User: The target is dihydrofolate reductase from Eubacteriales.

Target sequence: MRCIVAVDRNWGIGRENRLLCHIPEDLRFFKKTTLGRWLVMGRKTLESLPGGRPLPGRTTVVLTRRPDYACPGALTVHSVEELLKVLPEDREEVFVAGGEEVYRALLPLCETAYVTKIEGNFQADAFFPDLDGDPEWRCLREETVLSEKGFKLRFLVYGRIDRELPEAYNQ

Starting binder: SAFFDYLESQKGKNEDARFASEEYNEIAEEELEELDELVEAGRFEELREAMAEVIENIQIRKLYQ

In silico complex, binder last:
């Protein structure tokens, strides 16, 4: 399966403060990359969405310890073991979309991470694991884009050291 | 704004209008300008499409929080 994440320069992924600006290039990348695919996220991440509802056009799975949690339009699982039983056999169709605890729990099962590095500092209190400090991971591709908002965006693809890039890498 | 008045007119009739009303302050300035223009022009099919896109954009931005 694959992680998809946007981070600041320090691998920060979120804070109670909102982003001050709209980043259309990353929104377009996320939409294109995840549409028609599976999304795995934590309960808090899903509950942060308008009305606590999943994104349209994705198969959403919520990983939570809360036994009574239910979300219309999503599957709910309570362990990584249960998650693996409901996911499609083709794990390249599966994206992990946070939060921090879910990224940490599922990153060991991921082959690829799509990382958007946004110029700036979110003053985050949650973090994605530092893949540049991890000997099992390497950055396989980087594309730098100047946002229409005047930011630098770095679209990065990380893979495991002993593995080839996914076939979709060149598309 | 013309879009705000449109949302009030759709209260209880349109789920996307309900979400956009609840998240009104999360709509980016440039998104709101486009939505206002579509309402003023009476281009309601394009408004429906733009509003659905704005809602999805709000959802994706909230994933970063």

Model: All structures and outcomes here are computational predictions, without experimental confirmation.

User: Binder E30 pairs with target K149, I60 rests against target L27, F30, K31 and L55, and K62 against target L49 and P50. Do E to W at position 30, I to V at position 60 and K to N at position 62 loosen the binder's hold?

Model: Yes, the predicted hold is reduced. No reliable pose emerges to explain why.

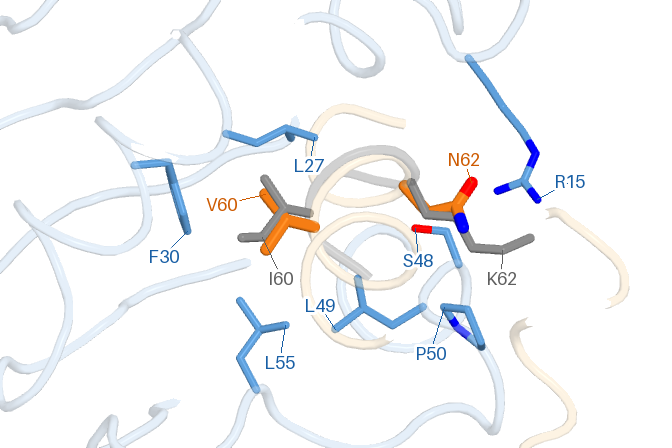
Binder substitutions V60 and N62 with target L27, F30 and P50; old side chains are gray, new ones orange and target residues blue. These views use one predicted model apiece and draw its polar contacts as dashes; the discussion ignores those that don't recur across predictions.

User: Binder F19 touches target P50 and R53. Is the candidate with F to Y at position 19 and I to N at position 60 a poorer binder?

Model: Yes, it is predicted to be far poorer, with no dependable pose. A polar amide may suit position 60's greasy surroundings badly.

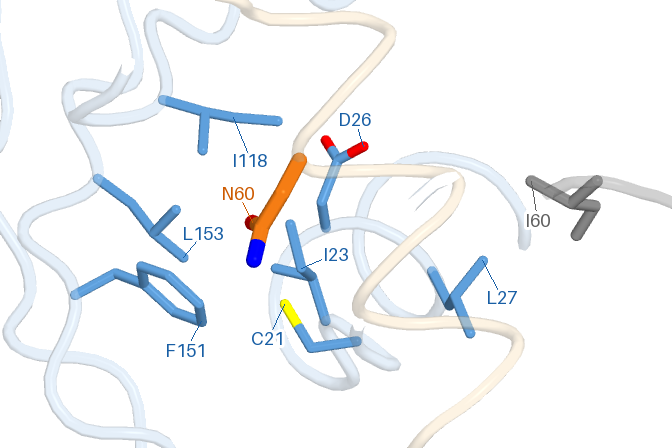
Binder substitution N60, overlaid on the starting pose, with target I23 and L27.

User: Binder E53 pairs with target K31. Do F to D at position 19, E to D at position 53 and I to M at position 60 reduce affinity?

Model: Yes, predicted affinity falls sharply. The pose is uncertain, leaving the cause unresolved.

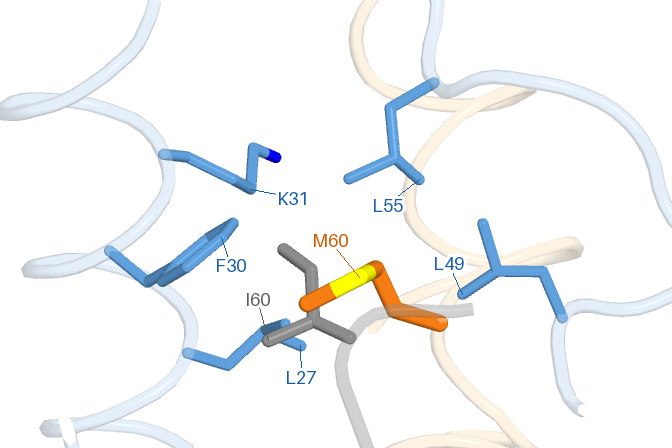
Binder substitution M60 with target L27, F30 and L55.

User: Binder E26 has no stable contact. Do E to D at position 26 and E to D at position 30 weaken the hold?

Model: No, the modelled hold is about the same. Binder D30 still pairs with target K149 and adds a hydrogen bond to target H22, so the shorter acid seems tolerated. The start remains the parent.

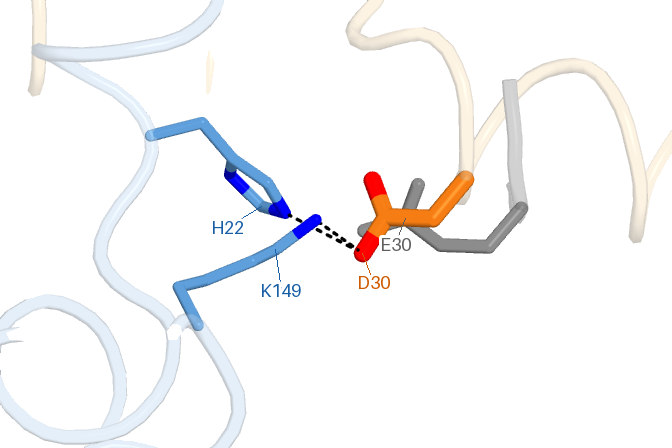
Binder substitution D30 with target H22 and K149.

User: Binder E15 pairs with target R53, R61 touches target L27, and Y64 meets target A6 and hydrogen-bonds to target D26. Do E to N at position 15, R to P at position 61 and Y to H at position 64 make a poorer binder?

Model: Yes, far poorer in the prediction, with no trustworthy pose. Proline may disrupt the binder's last helix.

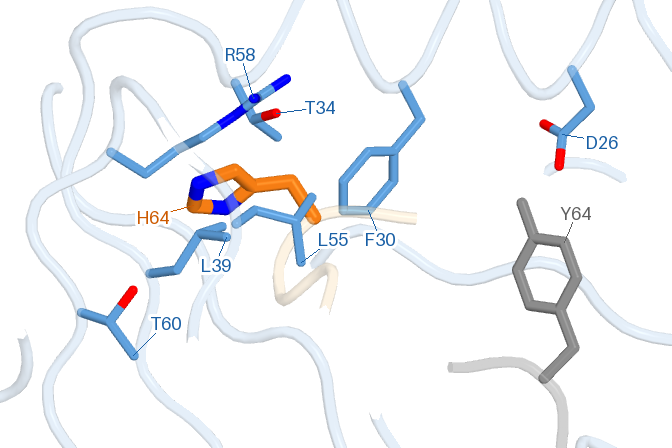
Binder substitution H64, overlaid on the parent's pose, with target D26 and F30.

User: Do E to D at position 30 and Y to R at position 64 reduce affinity?

Model: No, predicted affinity rises greatly, and this becomes the parent. Binder D30 hydrogen-bonds to target H22, while R64 lies against target V5, A6 and F30 and forms a salt bridge with target D26. Since the earlier D30 candidate changed little, that charge pairing probably drives the gain.

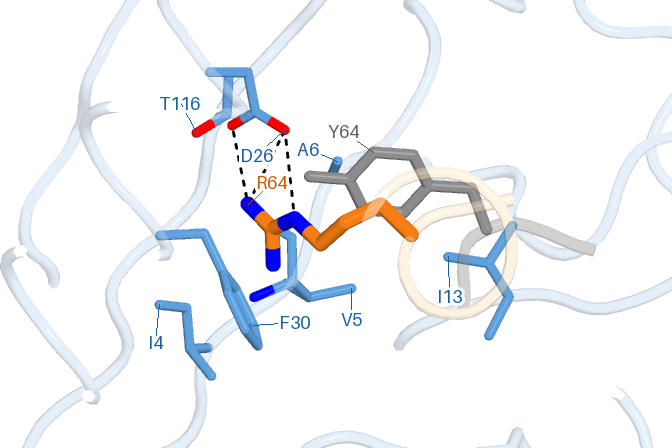
Binder substitution R64 with target A6, D26 and F30.

User: Binder N57 touches target L27 and hydrogen-bonds to target K31; K62 touches target P50. Do N to V at position 57 and K to L at position 62 loosen the hold?

Model: Yes, the predicted hold is much reduced. Binder L62 retains target P50, but V57 only grazes target L27 and loses the hydrogen bond, a plausible cost.

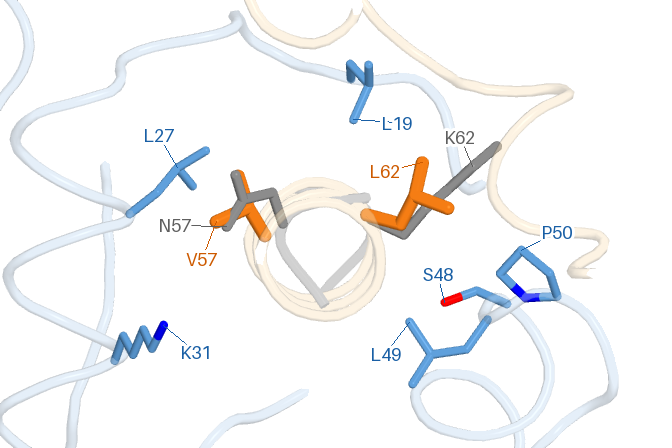
Binder substitutions V57 and L62 with target L27, K31 and P50.

User: Binder E56 touches target K31 and P56 and pairs with target R58; L63 contacts target F30, M41, L55 and A97. Do E to A at position 56 and L to V at position 63 make a poorer binder?

Model: Yes, it is modelled as poorer. Binder V63 still finds target F30 and M41, but A56 makes no lasting contact, suggesting the salt bridge matters.

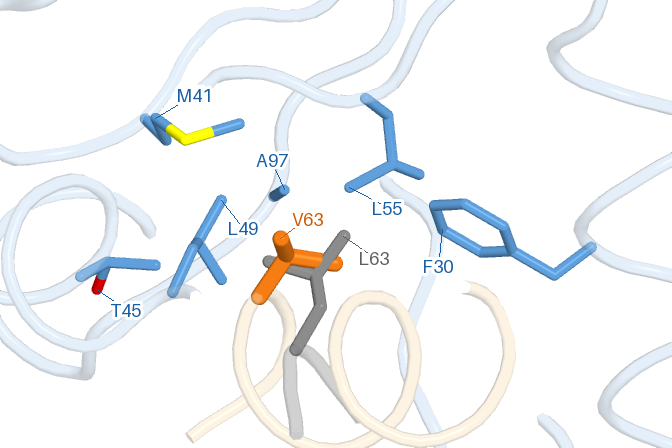
Binder substitution V63 with target F30, M41 and L49.

User: Binder R48 has no stable contact, and E53 pairs with target K31. Do R to K at position 48 and E to Q at position 53 reduce affinity?

Model: No, computed affinity rises, and both carry forward. Binder K48 stays unengaged, Q53 hydrogen-bonds to target K31, and Q65 gains contacts with target R15 and L20. These changes don't clearly explain the gain.

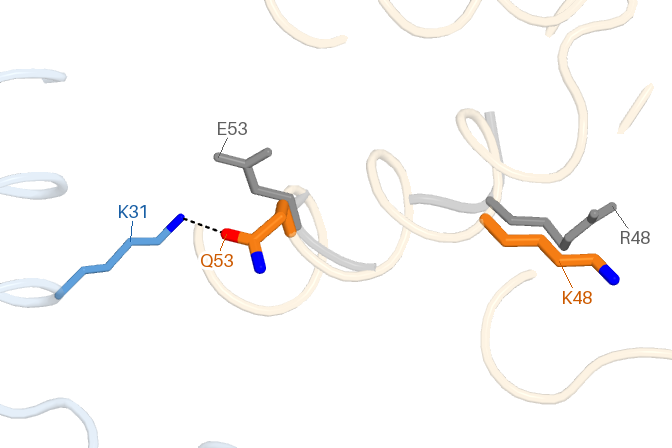
Binder substitutions K48 and Q53 with target K31.

User: Binder E15 pairs with target R53, A28 touches target H22, and R61 contacts target L20 and H22. Do E to D at position 15, A to R at position 28 and R to P at position 61 weaken the hold?

Model: Yes, the expected hold drops steeply. Binder D15 only brushes target R53, R28 disengages, and P61 meets target L20 and C21. Proline loses arginine's hydrogen bond to target H22 and may strain the helix.

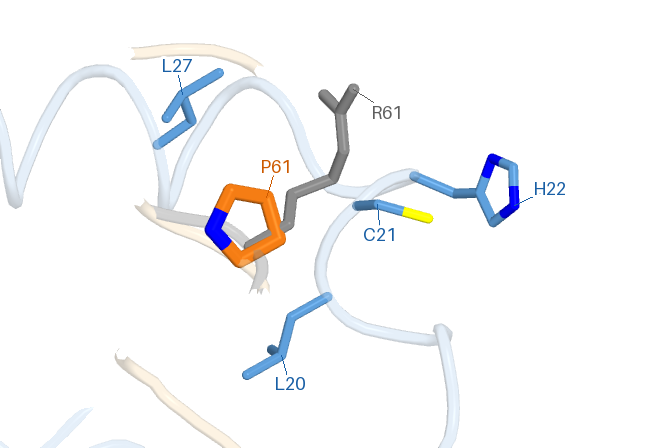
Binder substitution P61 with target L20, C21 and H22.

User: Binder E23 touches target P50, and I60 retains its original neighbours. Do E to W at position 23 and I to D at position 60 make a poorer binder?

Model: Yes, predicted binding is far poorer, with no settled pose. Burying an acid beside target L27, F30 and L55 is probably costly.

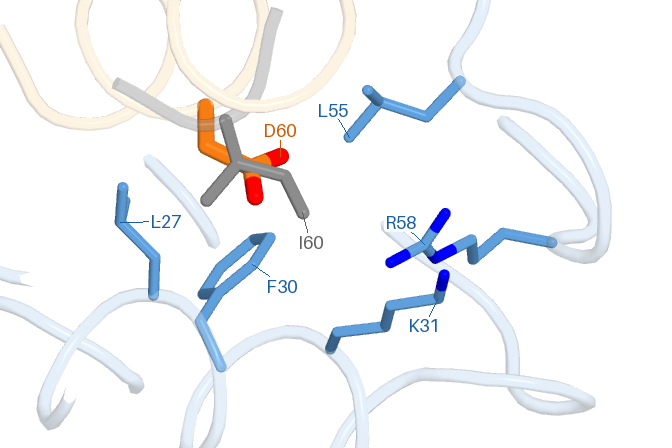
Binder substitution D60 with target L27, F30 and L55.

User: Binder A28 touches target H22, while R64 engages target A6, D26, F30 and T116. Do A to S at position 28 and R to Y at position 64 reduce affinity?

Model: Yes, modelled affinity falls greatly. Binder S28 keeps its contact, while Y64 hydrogen-bonds to target D26 without balancing its charge, again pointing to the salt bridge.

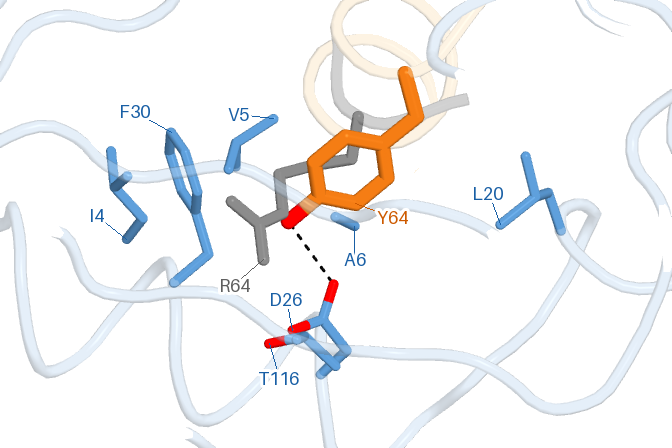
Binder substitution Y64 with target A6, D26 and T116.

User: Binder E15 still pairs with target R53, and N57 bonds to target K31. Do E to W at position 15 and N to T at position 57 loosen the hold?

Model: Yes, the computed hold is far weaker. Binder W15 disengages, and T57 only skims target L27 and K31. Like valine, threonine branches near the backbone and may lack the reach.

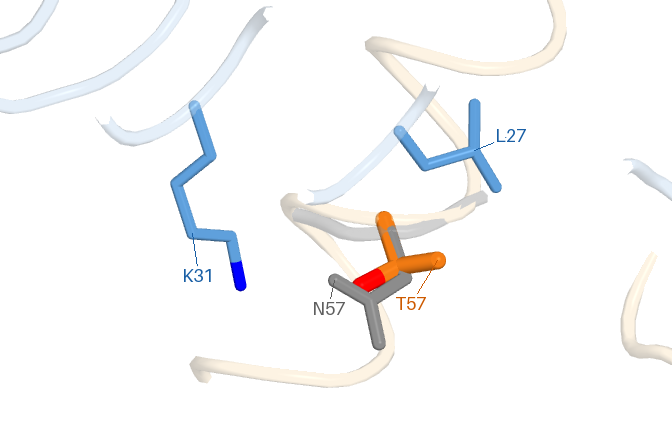
Binder substitution T57 with target L27 and K31.

User: Binder E56 pairs with target R58, and R61 hydrogen-bonds to target H22. Do E to L at position 56 and R to V at position 61 make a poorer binder?

Model: Yes, a far poorer one is predicted. Its placement is uncertain, but neither new side chain can make those polar interactions, which may explain it.

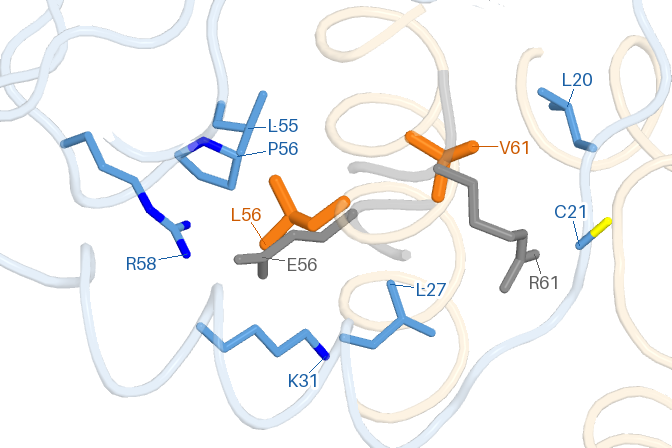
Binder substitutions L56 and V61, overlaid on the parent's pose, with target L20 and R58.

User: Do E to H at position 56 and R to I at position 61 reduce affinity?

Model: Yes, expected affinity drops sharply. Binder H56 hydrogen-bonds to target R58, probably a weak replacement for a salt bridge, while I61 touches target C21 and L27 without bonding to target H22.

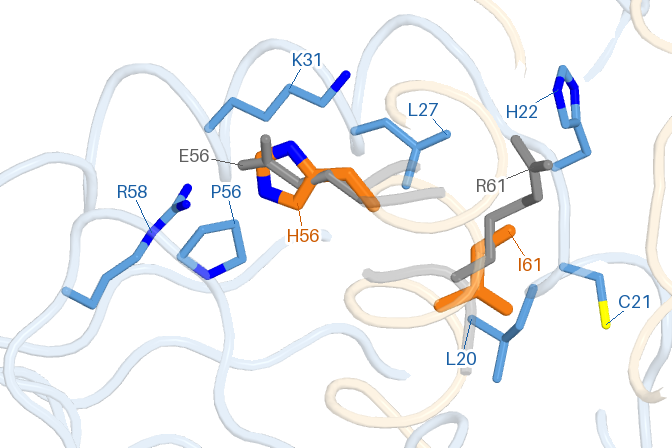
Binder substitutions H56 and I61 with target C21, L27 and R58.

User: Binder D16 pairs with target R53, F19 touches target P50 and R53, and E26 grazes target L20. Do D to N at position 16, F to I at position 19 and E to G at position 26 weaken the hold?

Model: No, the predicted hold becomes firmer, making this the parent. Binder N16 hydrogen-bonds to target R53, I19 covers target P50, G51 and R53, and G26 has no stable contact. Isoleucine may fit that loop better, though no substitution is isolated.

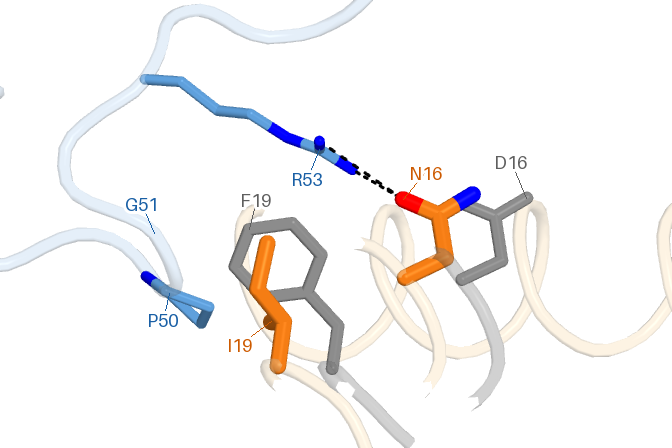
Binder substitutions N16 and I19 with target P50, G51 and R53.

User: Binder I19 covers that loop, Q59 hydrogen-bonds to the target backbone at R53 and P54, and Q65 does so at G14, R15 and C21. Do I to N at position 19, Q to L at position 59 and Q to L at position 65 make a poorer binder?

Model: Yes, modelled binding is far poorer. Binder N19 loses contact, L59 keeps target P50 and L55, and L65 touches target L19. The lost loop coverage and hydrogen bonds could both contribute.

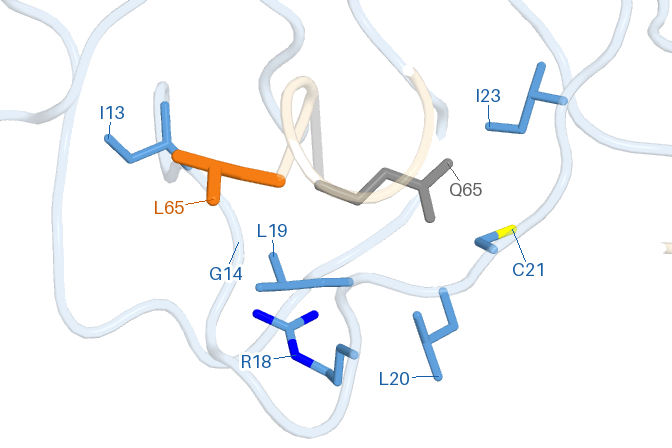
Binder substitution L65 with target G14, L19 and C21.

User: Binder Q59 has those backbone bonds, and L63 sits against target F30 and A97. Do Q to M at position 59 and L to G at position 63 reduce affinity?

Model: Yes, predicted affinity falls greatly, with no reliable pose. Methionine lacks glutamine's amide, while glycine removes hydrophobic bulk and may loosen the helix.

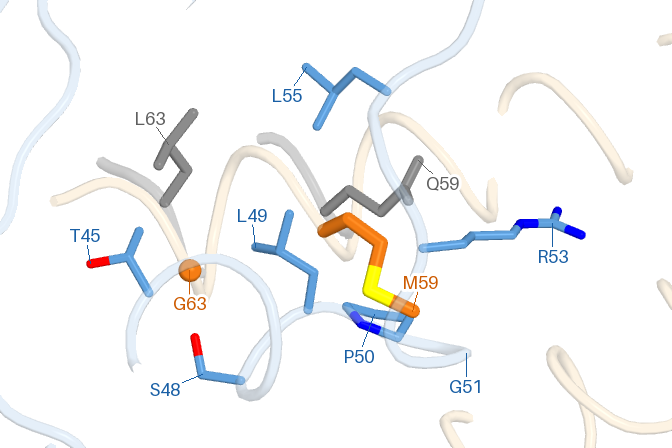
Binder substitutions M59 and G63, overlaid on the parent's pose, with target P50, R53 and L55.

User: Which candidate is best overall?

Model: The current parent, predicted to bind far better than the start, carries N16, I19, G26, D30, K48, Q53 and R64: SAFFDYLESQKGKNENARIASEEYNGIAEDELEELDELVEAGRFEELKEAMAQVIENIQIRKLRQ

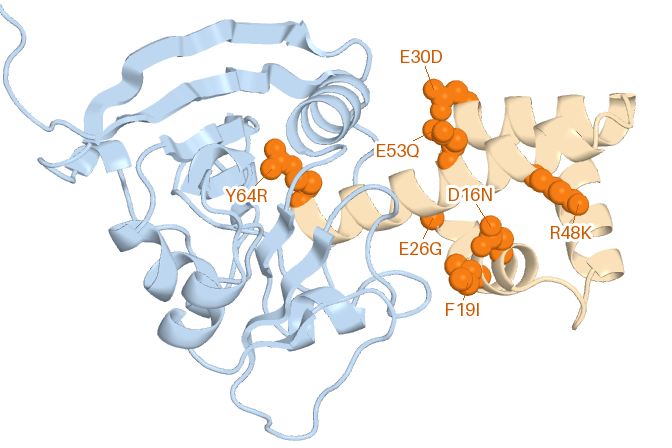
The final complex, with the target pale blue, the binder pale orange and substituted side chains as orange spheres.

User: What does this target want from a binder?

Model: The predictions favor an interface carried by the binder's last helix: arginine at 64 for target D26, glutamate at 56 for target R58, and hydrophobic I60 and L63 against target F30. Around these, they favor hydrogen bonding from binder Q53 and N57 to target K31, from binder R61 to target H22, and from binder Q59 and Q65 to the target backbone. Binder N16 and I19 suit the target loop around R53.

They disfavor polar residues at binder position 60, valine or threonine at 57, proline or branched hydrophobics at 61, and losing the charge at 56 or 64. Because the substitutions come in groups, each of these preferences is an inference.